Redesigning a minibinder against a KTSC domain-containing protein

The target is a KTSC domain-containing protein from Bacillales.

Target sequence: MNMVSVTSSKLVNVGFDPSAMILRIEFKDGVYEYFGVPERIYNELMEADSKGIYFKRYIKDRYRFVRV

Starting minibinder, 92 residues: SARYLLIKRVEAPGGKIKMAVVLLDPDEKKIEIFAYVWDKNADPSDEEPDLDFFEKDIDDEESIKKALEEYGVSEEDKNEVIEKAKEILASQ

Computed backbone of the complex, before any changes:
């Protein structure tokens, strides 16, 4: 999946695989993959004024994940 | 490193839409199955699925097939998962 660099205090790169519904987020401390994520959530994250706040509010505790 | 196999969306008995994502982890010798389930009228791009999760030993072919069969995975896709698992075991 293609990773996009973002401006954020916590997030470094974000990518999304719409066919597998996998959201991949590179944080400063590692890379995490979130499963079952609708494309709408990826689009909202990428459009958010604060991606760190969006992640914490809508993604962090909502989707099962693995560390890559 | 983890590797994943996408198992395509199928229309299941009972009017559900199902999809499976399978991760093969050669380092931990595990297979992880993420099974997404929606109602038949859902738009998966917009609606969050219910998620079922299974972790199996990568060498436990019977357990892997049983888990995949529960979600209506085709024989072709089950065989692909098993062949990939065998490839990983052989490379160890």
């Amino acid at each position: 999946m293609n990773m996009v660099s973002v401006t954020s205090s916590k997030l470094v790169n974000v990518g999304f695989d719409p066919s597998a519904m996998i959201l991949r987020i590179e944080f400063k401390d590692g890379v995490y993959e979130y499963f079952g994520v609708p494309e709408r959530i990826y689009n909202e994250l990428m459009e958010a004024d604060s991606k760190g706040i969006y992640f914490k509010r809508y993604i962090k505790d909502r989707y099962r994940f693995v560390r890559v | 490193s983890a590797r994943y196999l996408l198992i395509k969306r199928v229309e299941a008995p009972g009017g559900k839409i199902k999809m499976a994502v399978v991760l093969l982890d050669p380092d931990e010798k595990k297979i992880e199955i993420f099974a997404y389930v929606w109602d038949k009228n859902a738009d998966p791009s917009d609606e969050e699925p219910d998620l079922d999760f299974f972790e199996k030993d990568i060498d436990d072919e019977e357990s892997i097939k049983k888990a995949l069969e529960e979600y209506g995975v085709s024989e072709e896709d089950k065989n692909e998962v098993i062949e990939k698992a065998k490839e990983i075991l052989a490379s160890q």

Every structure and binding outcome here is a computational prediction, and none comes from an experiment.

The first variant is Leu23Tyr/Phe34Pro. In the starting binder, our initial baseline, Leu23 on strand 2 rests against target Phe35 and Val66, and Phe34 on strand 3 against target Phe35 and Arg64. Predicted affinity is lower. Tyr23 adds a hydrogen bond to target Glu33, but Pro34 loses Arg64. Proline lacks the backbone NH used in strand pairing, making it the likelier culprit.

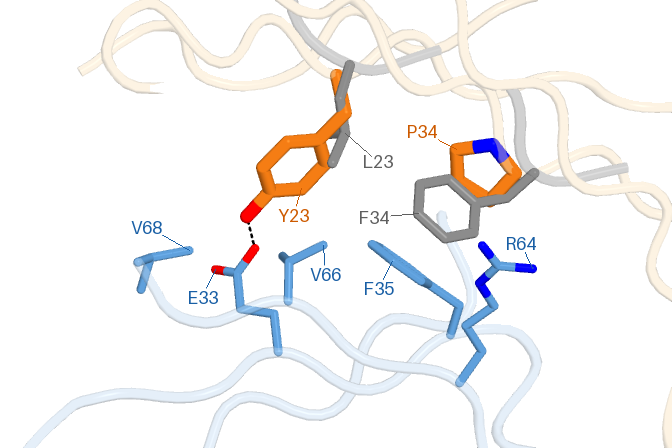
Leu23Tyr/Phe34Pro near target Glu33, Phe35, Arg64 and Val66, with old side chains gray, new ones orange and target residues blue. Here and below, any dashes link polar atoms that lie close in one sampled model; the text follows the consensus of the predictions, so the two can differ.

Tyr36Arg/Phe53Trp alters two binder aromatics. Tyr36 on strand 3 hydrogen-bonds to the target backbone at Ala20 and Gly36 and touches target Met21 and Phe35, while Phe53 on strand 4 meets target Arg64. Predicted affinity is far lower. The binder can no longer be placed reliably, so there are no new contacts to interpret.

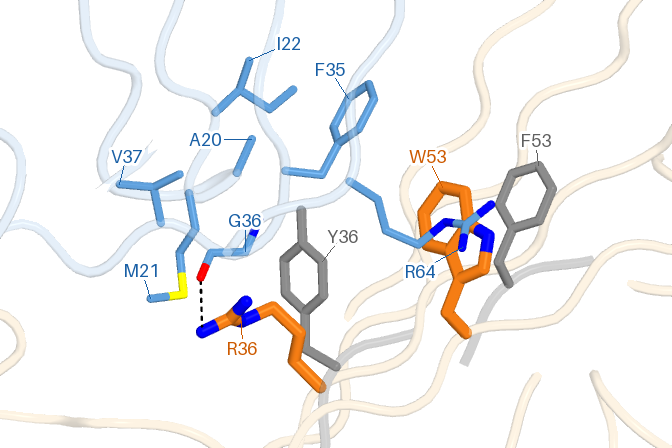
Tyr36Arg/Phe53Trp with target Ala20, Met21, Phe35, Gly36 and Arg64.

Next comes Leu6Ala/Val21Met. Leu6 on binder strand 1 touches target Ser19 and Ala20, and Val21 on strand 2 also touches Ala20. The pair gives lower predicted affinity. Ala6 has no lasting contact, and Met21 meets target Phe35 instead. Uncovering this target loop may be the cost, though contacts also shift around the binder's N-terminus.

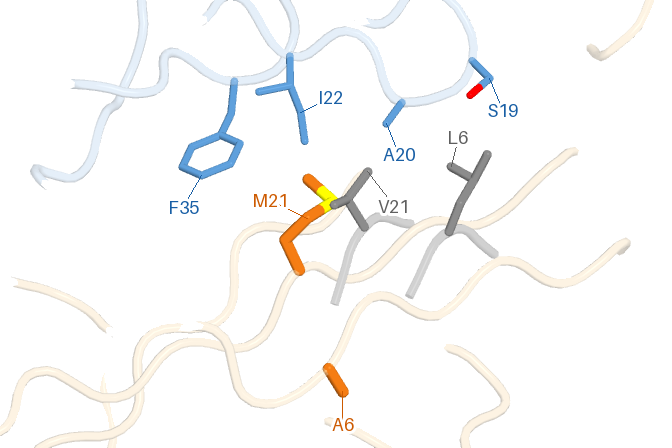
Leu6Ala/Val21Met with target Ser19, Ala20, Ile22 and Phe35.

Glu32Ala/Glu48Arg removes two binder acids. Glu32 on strand 3 only grazes target Val66, while loop residue Glu48 touches target Tyr63 and forms a salt bridge with target Arg62. Predicted affinity comes out lower. Ala32 makes no steady contact, and Arg48 reaches target Pro38, Tyr63 and the Arg62 backbone. Trading a salt bridge for neighboring positive charges plausibly hurts.

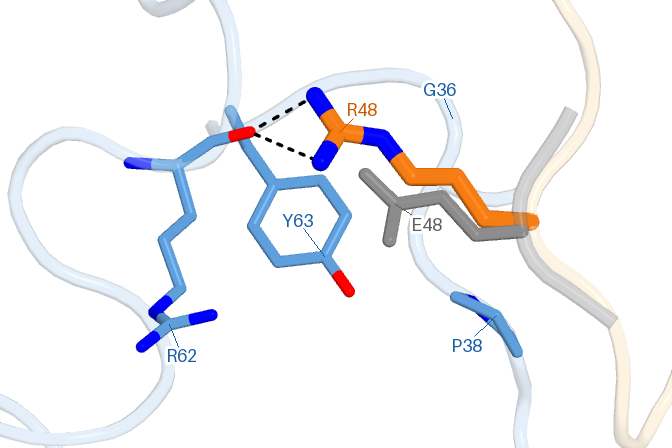
Glu48Arg with target Pro38, Arg62 and Tyr63.

Leu23Tyr now appears alone, replacing the leucine against target Phe35 and Val66. Predicted affinity is far higher, and this becomes the baseline. The ring keeps both contacts while its hydroxyl bonds to target Glu33, which seems to suit a hydrophobic patch with a charged rim. Binder Ala2 also gains a backbone hydrogen bond with target Arg67, while binder Tyr4 leaves target Asp17 and Ile22. The first variant's loss therefore points to Pro34.

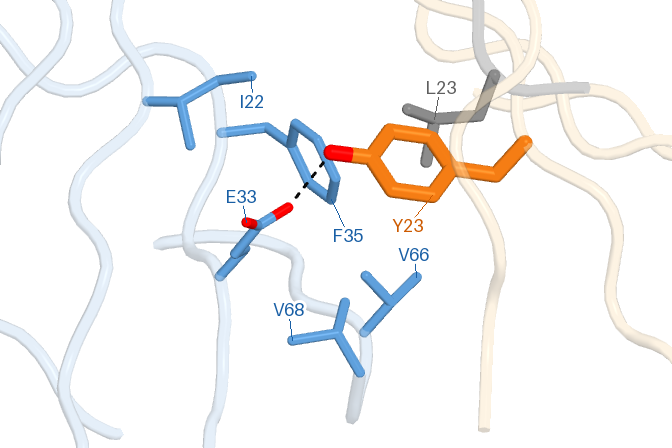
Leu23Tyr with target Glu33, Phe35 and Val66.

In Ser45Arg/Leu51Phe, the original loop serine makes backbone hydrogen bonds with target Glu39 and Arg40, and the strand 4 leucine lies against target Phe35 and Arg64. The result is far lower predicted affinity. Both new residues keep those contacts, but binder Asp46 loses its salt bridge to Arg40. That loss may matter, though it cannot be assigned to either change.

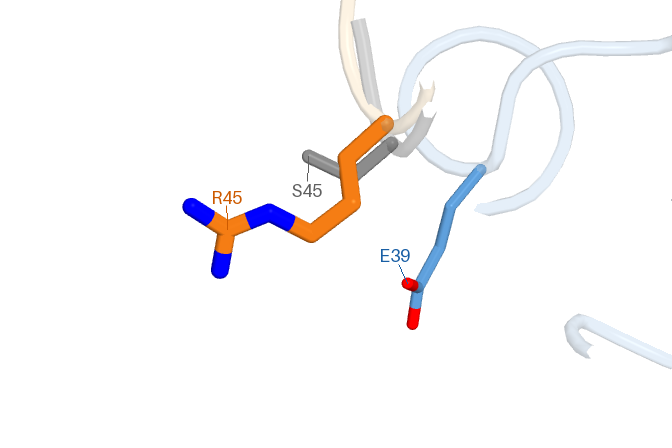
Ser45Arg with target Glu39.

Tyr4Arg/Glu47Met changes binder Tyr4 on strand 1, now without a steady partner, and loop residue Glu47, which brushes target Met21 and Pro38. Predicted affinity is higher, so both changes join the baseline. Arg4 forms a salt bridge with target Glu33, and Met47 settles against Met21, although binder Tyr36 loses Met21 and its hydrogen bond to target Gly36. Charge pairing, hydrophobic contact or both could explain the gain.

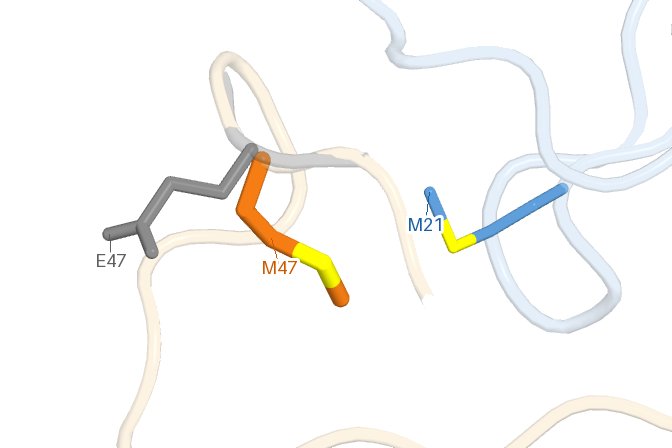
Glu47Met with target Met21.

Leu51Ala trims the binder leucine that touches target Phe35 and Arg64. Predicted affinity is about the same, and the baseline keeps leucine. Ala51 makes no steady contact, so this packing appears dispensable, perhaps because binder Phe34 covers the same target residues.

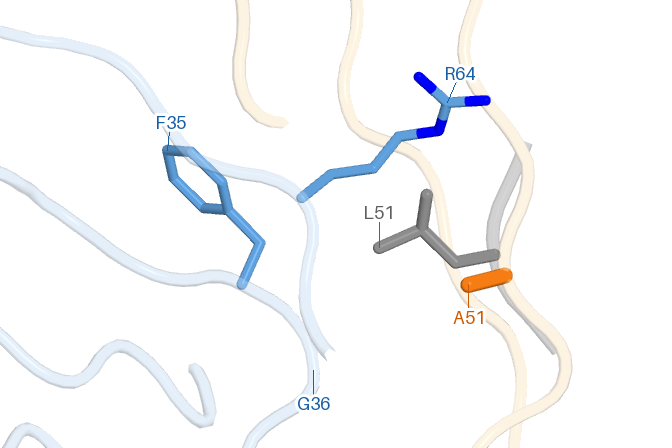
Leu51Ala with target Phe35, Gly36 and Arg64.

Pro49His replaces a binder loop proline lying against target Met21 and Gly36. This single change leaves predicted affinity far lower. His49 holds neither contact. Proline probably supplies both a compact nonpolar surface and a backbone restraint that positions the loop.

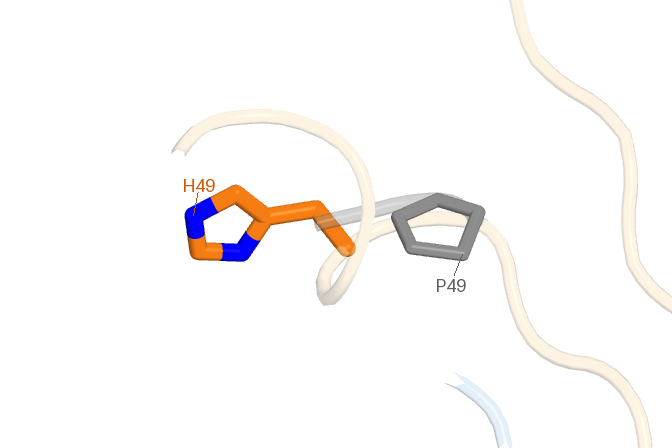
Pro49His, with the old binder laid onto the new pose and no target residue close enough to draw.

Met47Val/Ile58Val involves two binder loop residues: Met47 touches target Met21, and Ile58 has no steady target contact. Predicted affinity is higher, and the pair is carried forward. Val47 still meets Met21, Val58 still has no partner, and binder Glu48 stops packing against target Tyr63. These contacts do not explain the gain.

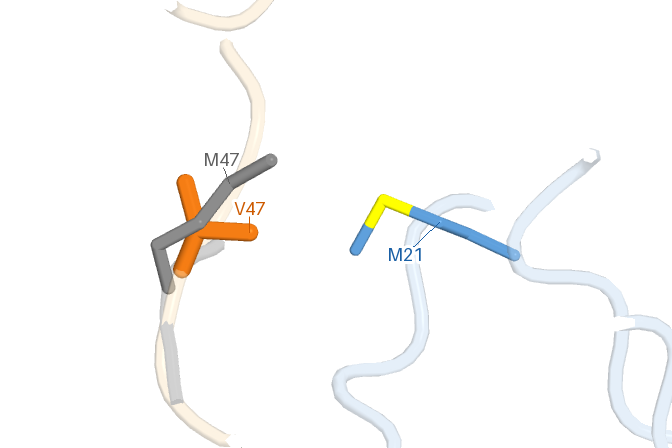
Met47Val with target Met21.

Arg9Lys/Leu51Phe follows. Arg9 on binder strand 1 touches target Ser19 and bonds to its backbone, while Leu51 still meets target Phe35 and Arg64. Predicted affinity is essentially unchanged, and the baseline stays. Lys9 bonds to both the backbone and side chain of Ser19, and Phe51 keeps the leucine's partners. Position 51 again looks tolerant, casting suspicion on Arg45 in the earlier pair, although the baseline then was different.

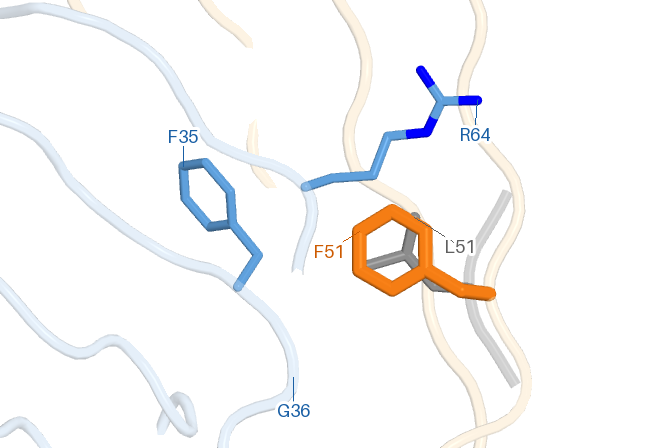
Leu51Phe with target Phe35, Gly36 and Arg64.

Trp38Phe shrinks the aromatic on binder strand 3 that leans on target Met21. Far lower predicted affinity results. Phe38 still reaches Met21, but binder Val21 loses target Phe35 and binder Tyr23 loses target Val68. The larger indole may cover the methionine better and help set how the whole sheet sits.

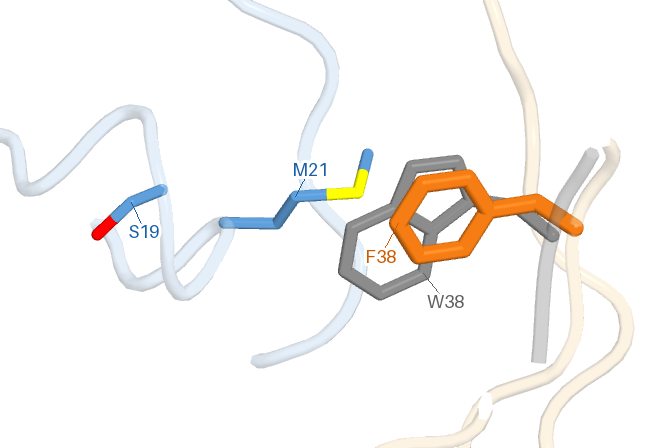
Trp38Phe with target Ser19 and Met21.

Ala2Leu/Asp46Ile alters binder Ala2, whose backbone bonds to target Arg67, and loop residue Asp46, which pairs with target Arg40. Predicted affinity ends up far lower. Leu2 keeps its backbone bond and adds contact with target Val66, but Ile46 only skims target Pro38 and Arg40. The missing salt bridge is the likely cause, echoing Ser45Arg/Leu51Phe, though neither variant isolates it.

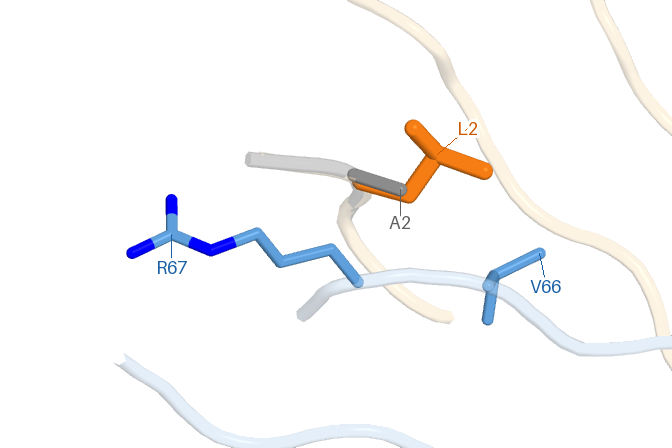
Ala2Leu with target Val66 and Arg67.

In Phe34Tyr/Pro44Tyr, the original phenylalanine sits among target Phe35, Arg64, Phe65 and Val66, and the loop proline makes a backbone hydrogen bond with target Glu39. Together the changes lower predicted affinity. Tyr34 loses Phe65, and Tyr44 has no steady contact. An awkwardly placed hydroxyl or a reshaped loop could be responsible.

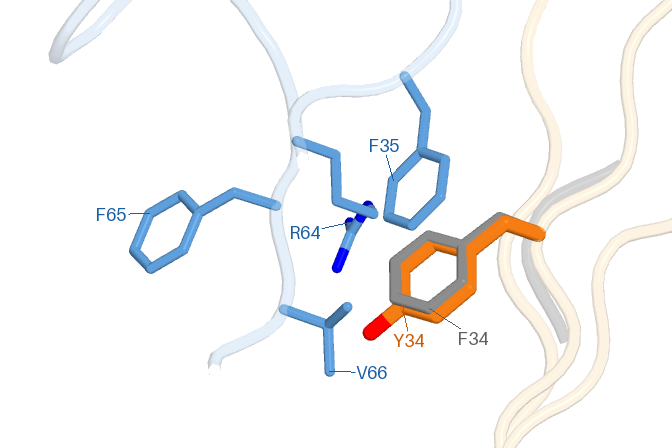
Phe34Tyr with target Phe35, Arg64, Phe65 and Val66.

Ile7Val/Tyr36Lys changes Ile7 on binder strand 1, which lightly touches target Asp17, Ala20 and Ile22, and binder Tyr36, which bonds to the Ala20 backbone and lies on target Phe35 and Gly36. Predicted affinity is far lower. Val7 still grazes Ala20, but Lys36 finds no steady partner, and binder Trp38 loses target Met21. As with Arg36, a flexible cation seems a poor substitute for the ring, though both came with a second change.

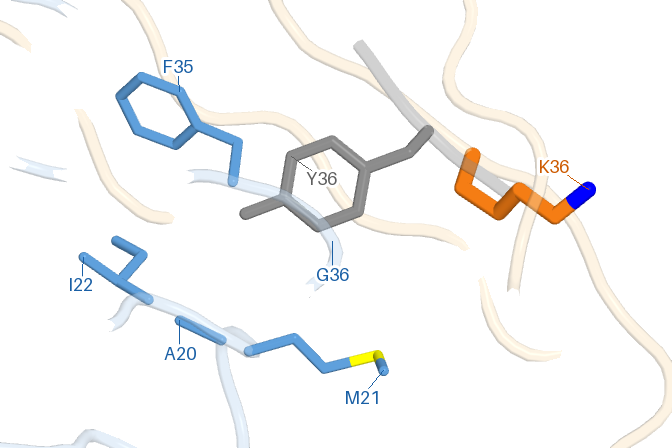
Tyr36Lys with target Ala20, Met21, Phe35 and Gly36.

Ser45Lys replaces the binder serine whose backbone bonds to target Arg40. Predicted affinity holds about level, and serine stays. Lys45 preserves the bond and adds contact with target Glu39. A backbone interaction can evidently survive a new side chain, and positive charge alone seems not to explain the earlier result with Arg45.

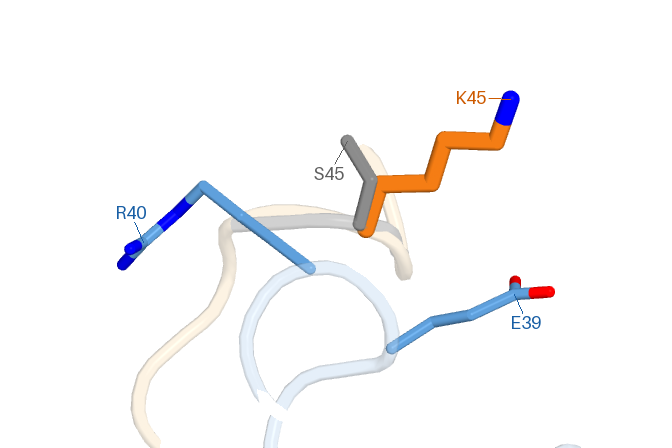
Ser45Lys with target Glu39 and Arg40.

The best design overall is the baseline reached with Met47Val/Ile58Val. Relative to the start it carries Tyr4Arg/Leu23Tyr/Glu47Val/Ile58Val, with far higher predicted affinity and a confidently modelled interface.

Final sequence: SARRLLIKRVEAPGGKIKMAVVYLDPDEKKIEIFAYVWDKNADPSDVEPDLDFFEKDVDDEESIKKALEEYGVSEEDKNEVIEKAKEILASQ

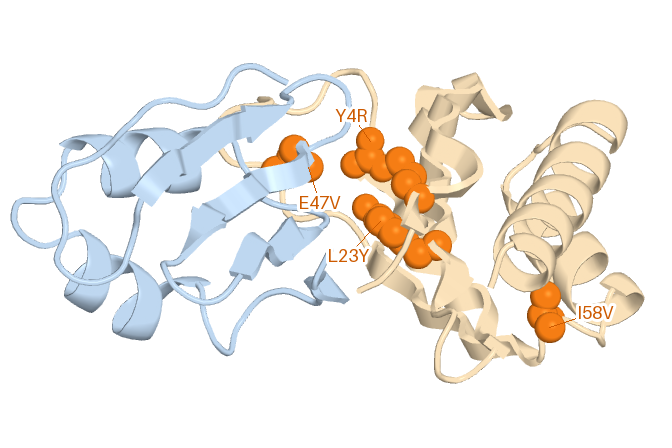
The final complex, with the target pale blue, the binder pale orange and side chains that differ from the start as orange spheres.

The predictions favor a binder that lays an aromatic sheet face over target Phe35 and Val66. The clearest gain is tyrosine at binder position 23, which covers that patch and bonds to target Glu33, with binder Phe34 and Tyr36 alongside. Around target Met21, they favor the binder's large Trp38 and rigid Pro49. A nonpolar residue at binder position 47 and valine at 58 are supported only by paired changes.

At the rim, the favored designs match charges: binder Arg4 with target Glu33, binder Asp46 with target Arg40, and binder Glu48 with target Arg62, though none is tested alone. Binder positions 2, 44 and 45 contribute backbone hydrogen bonds, and position 51 appears to accept small or large nonpolar side chains. In the binder, the predictions argue against proline at 34, a cation at 36, a smaller ring at 38, histidine at 49, and removing the acids that face the target's arginines.